# Editing a minibinder against bacterial glutathione reductase

The target was a bacterial glutathione reductase, possibly just one domain of it.

Target sequence: MNLELIRNALSSSDSESIQTLLDDEETVFWVDWREEDDVLVEYCEEILQTGELSAEELDADNEAGFELFVQYQERRIKVPLETGEGDRHITLVSINQVLKPDYEIRFCIDSNGSDTLAFLPLPTTDWQALESEFGEAVDKHFYRLSDKPNLFTDQVNF

Starting binder: GLRRKLTPEEKAAFKEVRREYRHAYALERERFFAEHPRGSPEAREYMDRKYAELRRLARERAQ

All structures and changes in binding described here were computed by a model that assessed predicted interfaces, and none was measured.

## 1. R29D and R44I

In the binder's first helix, Arg29 formed a salt bridge with the target's Asp115. In its second helix, Arg44 lay against the target's Trp33. The variant was predicted to bind better, and it became the working design.

Ile44 kept the contact with Trp33, a plausible fit between a branched hydrocarbon and an aromatic ring. The binder's Asp29 rested on the target's Ser114, but brought a negative charge close to Asp115. That hardly explained a gain, and neither edit could be credited separately.

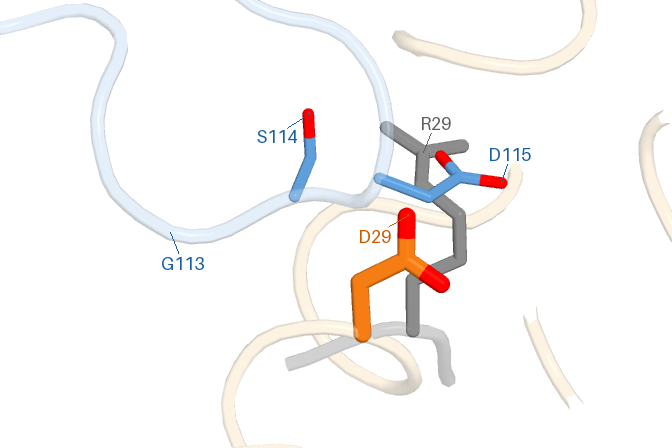
R29D near the target's Gly113, Ser114 and Asp115, with the old side chain in gray, the new one in orange and target residues in blue. Throughout, dashed lines are the polar contacts of just the one model drawn; the text follows the consensus of the predictions, so the two can differ.

## 2. F33Y

The binder's Phe33, in the first helix, packed against the target's Ser114 and Asp115. With tyrosine there, predicted binding was reduced, so phenylalanine stayed.

Tyr33 preserved the packing and added a hydrogen bond to Asp115. Farther away, the binder's Lys5 lost its salt bridge to the target's Glu36. The new hydrogen bond may not have repaid the cost of taking a hydroxyl out of water.

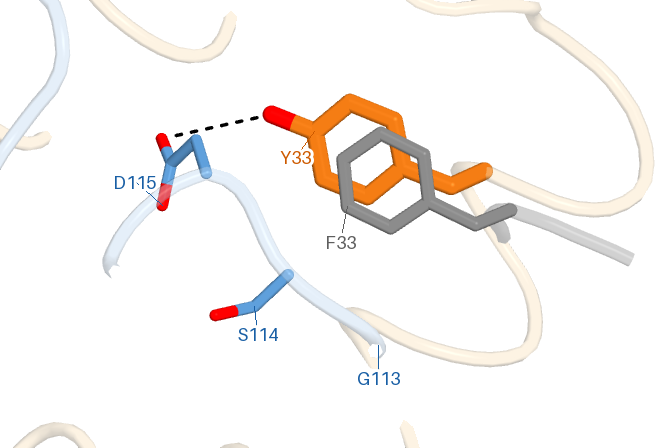
F33Y beside the target's Gly113, Ser114 and Asp115.

## 3. H23Q, R38E and Y51K

His23, in the binder's first helix, hydrogen-bonded to the target's Asp23. Arg38, in the loop between the helices, made hydrogen bonds with the target's Asn112, Ser114 and Gln155. Tyr51, in the second helix, covered the target's Asp32, Arg34 and Glu35.

This combination was predicted to bind far worse and was discarded. The model could not place it reliably, so there were no new contacts to interpret. Adding an acid near an acidic surface and removing a broad aromatic contact were both possible causes.

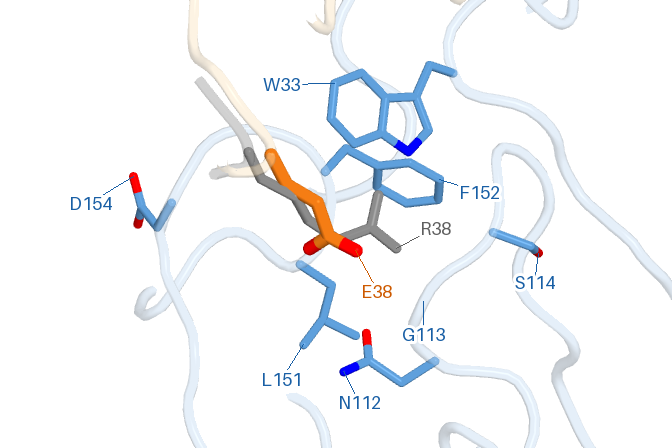
R38E with target residues including Asn112, Gly113, Ser114 and Asp154.

## 4. R22K

Arg22, in the binder's first helix, paired with the target's Asp23 and leaned on its Trp30. Predicted binding was sharply reduced by the change to lysine, which was not kept.

Lys22 still touched Trp30, but the salt bridge was gone. Charge alone was apparently insufficient. Arginine's longer reach and flat guanidinium group probably let it engage an acid while lying against the ring.

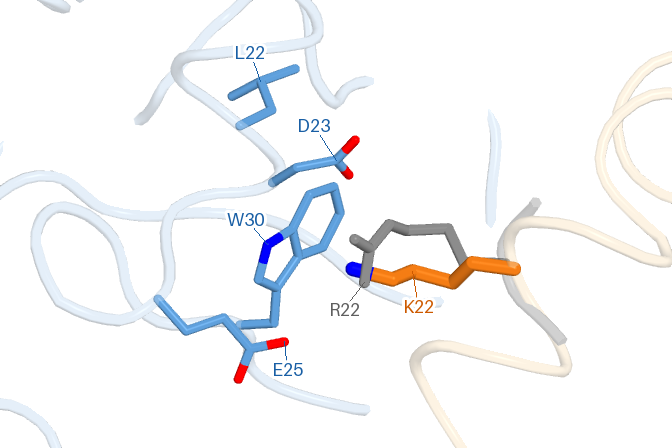
R22K among the target's Leu22, Asp23, Glu25 and Trp30.

## 5. F33N

This edit put a small polar residue in place of the binder's Phe33, whose ring sat on the target's Ser114 and Asp115. The variant was predicted to bind worse, leaving the working design as it was.

Asn33 hydrogen-bonded to the backbone of the target's Gly113 but gave up the ring's packing. Since tyrosine had also gained a hydrogen bond and fared worse, this patch seemed to prefer a nonpolar cover.

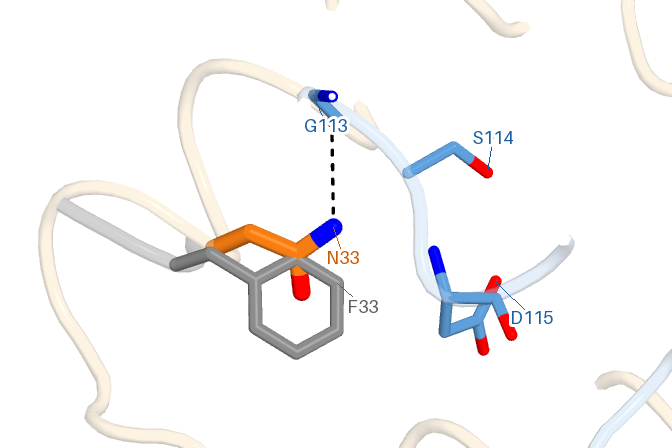
F33N next to the target's Gly113, Ser114 and Asp115.

## 6. L2I and K11Y

Leu2, in the binder's N-terminal loop, had no consistent target contact. Lys11, in the first helix, formed a salt bridge with the target's Glu42. Together the edits greatly reduced predicted binding, and both were dropped.

Ile2 found no lasting partner either. Tyr11 packed against the target's Val39 and Tyr43 and hydrogen-bonded to the latter. Losing the charge pair with Glu42 was the likelier problem, although K11Y was not tested alone.

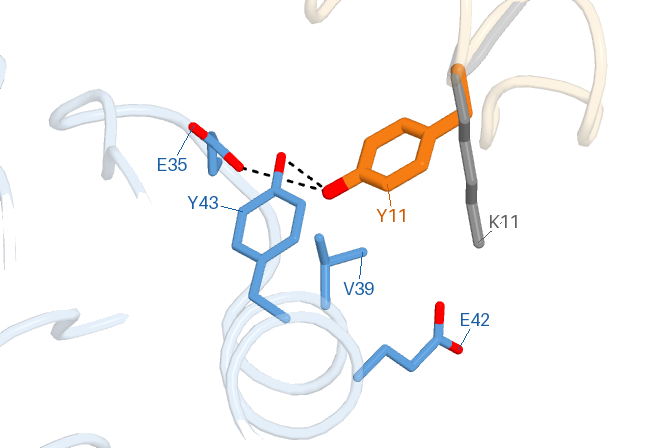
K11Y near the target's Glu35, Val39, Glu42 and Tyr43.

## 7. D29L

The binder's Asp29 touched the target's Ser114 and sat near the similarly charged Asp115. With leucine in its place, predicted binding was essentially unchanged, and the working design retained aspartate.

Leu29 kept the Ser114 contact and removed the close approach of like charges. That this brought no gain suggested the repulsion was mild, or was offset by other changes. The position did not appear to require an acid.

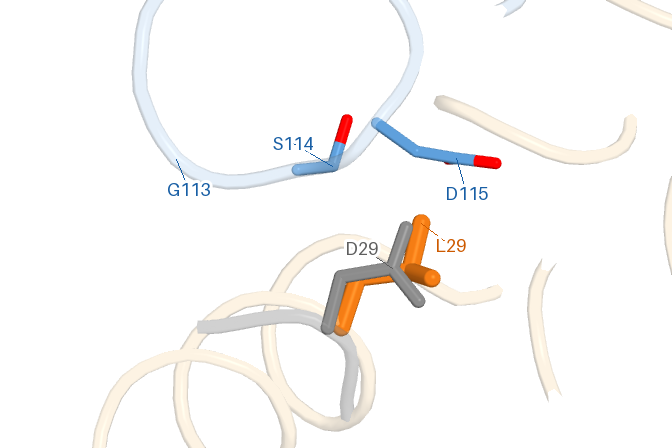
D29L alongside the target's Gly113, Ser114 and Asp115.

## 8. K15F and R19E

Both positions lay in the binder's first helix. Lys15 ran along the target's Tyr43 and paired with Glu46, while Arg19 touched the target's Asp23 and hydrogen-bonded to its backbone. The variant was predicted to bind much worse and was set aside.

Phe15 contacted the target's Val39 instead, and Glu19 made no steady contact. The binder's neighboring Lys11 and His23 also lost their links to the target's Glu42 and Asp23. Removing positive charges and adding a negative one probably made this helix a poor match for the acidic surface.

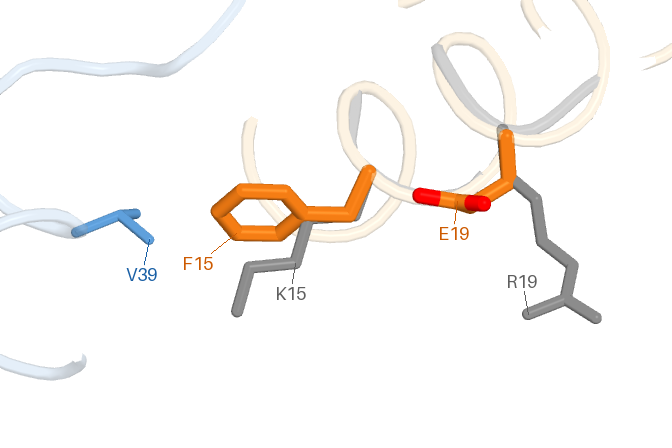
K15F and R19E with the target's Val39, showing the old binder superimposed on the new pose.

## 9. K5Y

From the binder's N-terminal loop, Lys5 formed salt bridges with the target's Glu36, Asp38 and Glu57. Tyrosine reduced predicted binding, so the lysine remained.

Tyr5 made no persistent contact with the target. A flexible, positively charged side chain can serve a whole cluster of carboxylates, and a neutral ring presumably offered little in exchange.

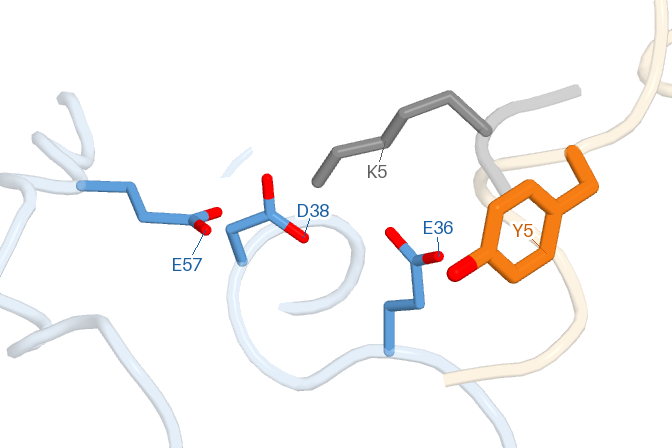
K5Y by the target's Glu36, Asp38 and Glu57.

## 10. R18M, R38Y and M47Q

In the binder's first helix, Arg18 paired with the target's Glu35, touched Trp30 and Thr116, and hydrogen-bonded to the Trp30 backbone. The loop residue Arg38 bonded to the target's Asn112, Ser114 and Gln155. Met47, in the second helix, lay on the target's Trp33 and Asp115.

Predicted binding was improved, and all three edits entered the working design.

Met18 kept the packing on Trp30 and Thr116 without the polar links. Tyr38 hydrogen-bonded to the backbone of the target's Gly113 and Ser114 and packed against Leu117 and Thr153, while Gln47 stayed on Trp33. The binder's Asp29 also gained a hydrogen bond to the Asp115 backbone. A closer fit around this target loop may have helped, but the individual contributions were unresolved.

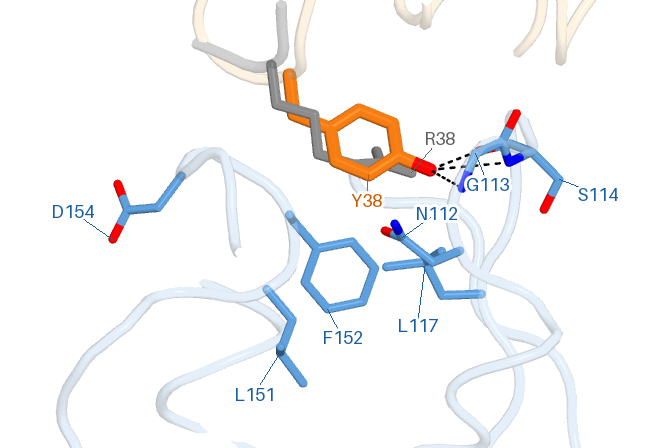
R38Y amid target residues including Asn112, Gly113, Ser114, Leu117 and Phe152.

## 11. K15F, M18I and D48Q

The binder's Lys15 contacted the target's Tyr43 and Glu46, and Met18 rested on its Trp30 and Thr116. Asp48, in the binder's second helix, formed a salt bridge with the target's Arg34. The variant was predicted to bind far worse and was not carried forward.

No dependable pose emerged. The edits removed charge pairs from both helices and put a stiffer, branched side chain at position 18, any of which could have mattered. K15F had now appeared in two large losses, though always with other edits.

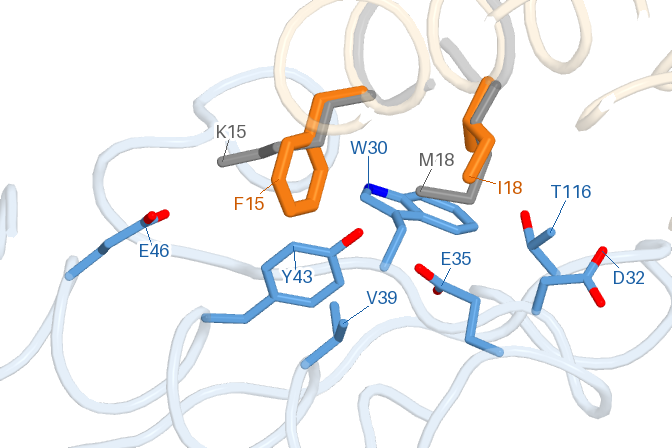
M18I and K15F near the target's Trp30, Val39, Tyr43, Glu46 and Thr116, with the variant overlaid on the earlier design's pose.

## 12. L54K

Leu54, in the binder's second helix, only grazed the target's Asp32. With lysine there, the design was predicted to bind better, and this variant became the working design.

Lys54 formed salt bridges with the target's Asp32 and Asp115. The likely benefit was that a little-used hydrophobic residue gave way to a positive charge within reach of neighboring acids. Elsewhere, the binder's Gln47 gained a hydrogen bond to the Asp115 backbone, and Met18 shifted from the target's Trp30 and Thr116 to Tyr43.

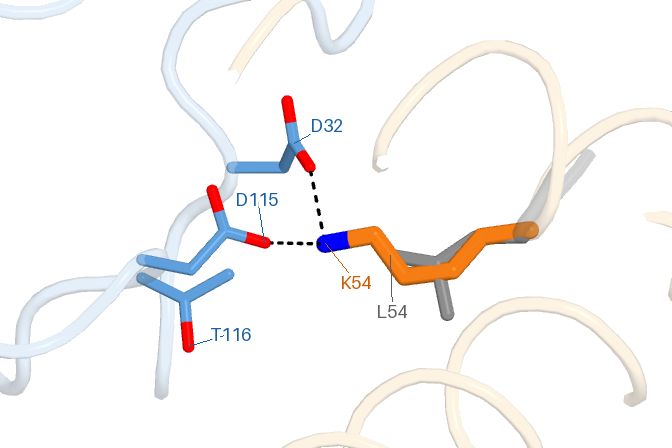
L54K with the target's Asp32, Asp115 and Thr116.

## 13. Y38R

The binder's Tyr38 hydrogen-bonded to the backbone of the target's Gly113 and Ser114 and packed on Leu117, Phe152 and Thr153. Restoring arginine left predicted binding about the same, and tyrosine was kept.

Arg38 covered the same residues and made backbone hydrogen bonds at Asn112 and Ser114. Either large side chain could apparently provide both packing and a hydrogen-bond donor. This also cautioned against crediting R38Y alone for the gain in variant 10.

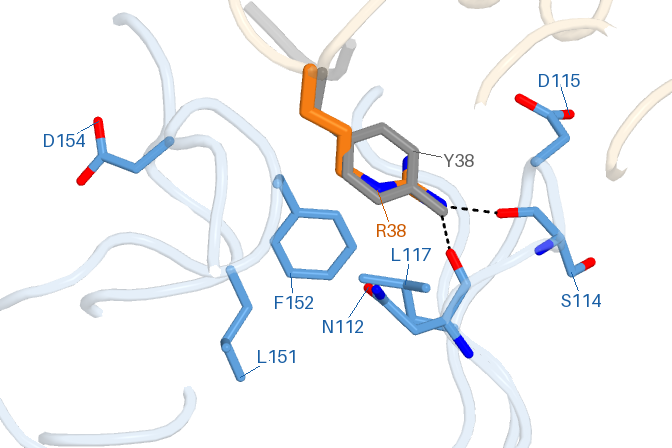
Y38R among target residues including Asn112, Ser114, Leu117 and Phe152.

## 14. Y38A

Here the binder's Tyr38, which spanned the target's Gly113, Ser114, Leu117, Phe152 and Thr153, was cut back to a methyl group. Predicted binding was reduced, and the edit was rejected.

Ala38 touched only Thr153, losing the backbone hydrogen bonds and the remaining packing. Alongside the arginine result, this suggested that the site rewarded reach and hydrogen bonding more than aromaticity itself.

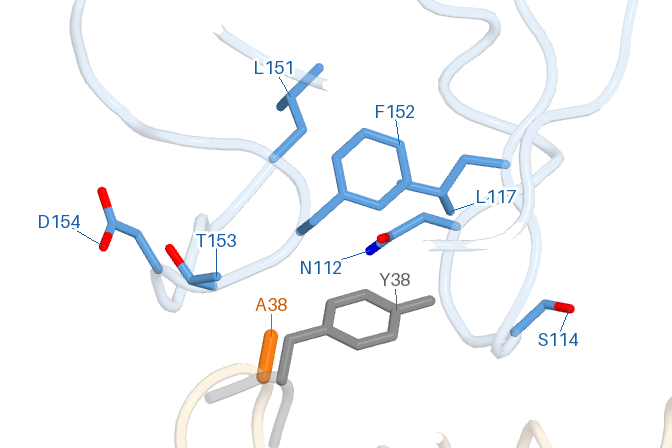
Y38A near target residues including Ser114, Leu117, Phe152 and Thr153.

## 15. K11L and D48P

The binder's Lys11 paired with the target's Glu42, and its Asp48 with the target's Arg34. Replacing both greatly reduced predicted binding, so the working design stood.

The model could not settle on a trustworthy pose. Neither new residue could form a salt bridge, and proline, which lacks a backbone amide hydrogen, may also have distorted the second helix. These effects could not be separated.

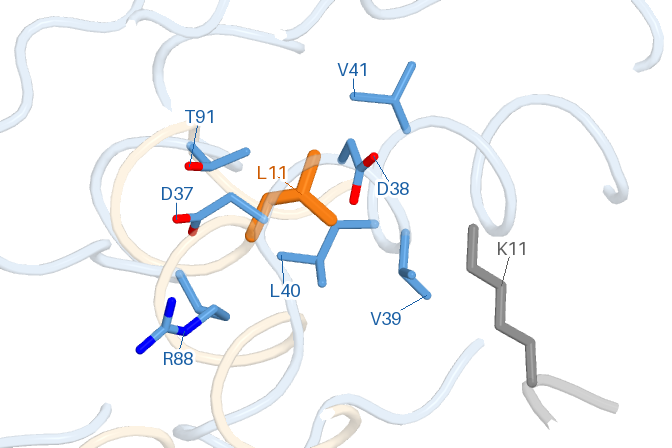
K11L with target residues including Asp38, Val39 and Leu40, showing the variant placed on the earlier design's pose.

## 16. D29R and Q47Y

The binder's Asp29 packed on the target's Ser114 and Asp115, while Gln47 touched the target's Trp33. Both hydrogen-bonded to the Asp115 backbone. This variant was predicted to bind far worse, and neither edit was adopted.

Arg29 hydrogen-bonded to Ser114 without recovering its original salt bridge, and Tyr47 lay against Trp33 and Asp115. Both links to the Asp115 backbone disappeared. Bulkier residues may have disturbed the fit around that loop, though the loss could not be assigned to either one.

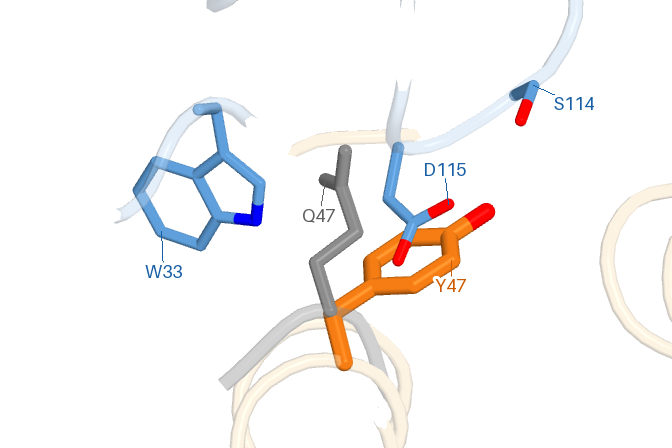
Q47Y beside the target's Trp33, Ser114 and Asp115.

## 17. G39H

Gly39, in the binder's connecting loop, just brushed the target's Phe152 and Thr153. Histidine reduced predicted binding, so glycine was retained.

His39 made only slight contact with Thr153, and the binder's Asp29 lost its packing and backbone hydrogen bond at the target's Asp115. The direct contacts explained little. Glycine may have allowed a loop shape that histidine adopted less easily.

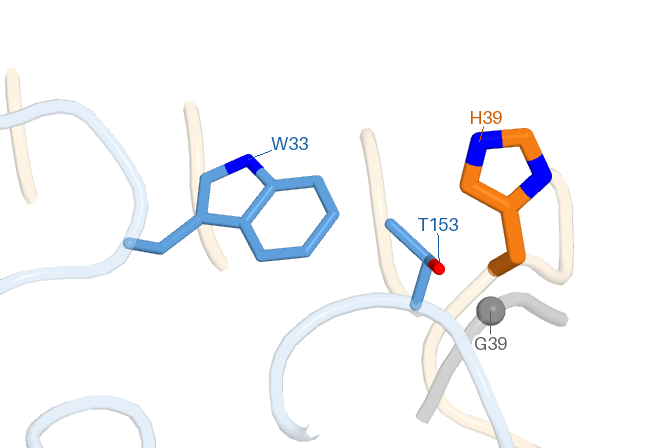
G39H near the target's Trp33 and Thr153.

## The final design and what the predictions favored

The best design was variant 12, carrying R18M, R29D, R38Y, R44I, M47Q and L54K. It was predicted to bind far better than the starting binder, with a confidently modelled interface.

Final binder: GLRRKLTPEEKAAFKEVMREYRHAYALEDERFFAEHPYGSPEAIEYQDRKYAEKRRLARERAQ

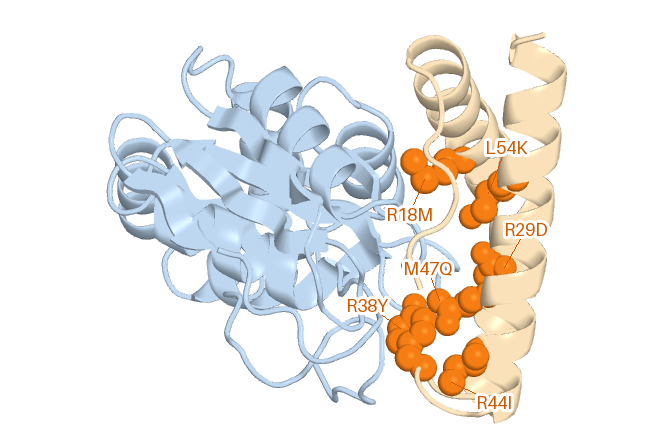
The final complex, with the target in pale blue, the binder in pale orange and side chains that differ from the start as orange spheres.

The predictions favored positive charges placed against the target's acids. Single edits supported the binder's Lys5 at the target's Glu36, Asp38 and Glu57, and Lys54 at Asp32 and Asp115. They also favored arginine over lysine at binder position 22, where it ended up against the target's Trp30 and Glu25. The binder's Lys11, Lys15 and Arg19, finally paired with the target's Glu42, Glu46 and Glu25, looked worth keeping, as did Asp48 opposite the target's Arg34. Evidence for these came only from combined edits.

Around the target's Gly113 to Leu117, the predictions favored packing and backbone recognition: phenylalanine at binder position 33, a large hydrogen-bond donor such as tyrosine or arginine at 38, and aspartate or leucine at 29. The binder's Ile44 and Gln47 covered the target's Trp33, its Met18 touched Glu35 and Tyr43, and its Tyr51 lay across Asp32, Arg34 and Glu35, although none was tested alone.

More positive charge was not always better, since both Arg18 and Arg29 were replaced in variants with improved predicted binding. What the predictions discouraged was trading the binder's well-paired lysines for neutral residues, adding polar groups at position 33, shrinking position 38 to alanine, or replacing the loop's Gly39 with a bulky residue such as histidine.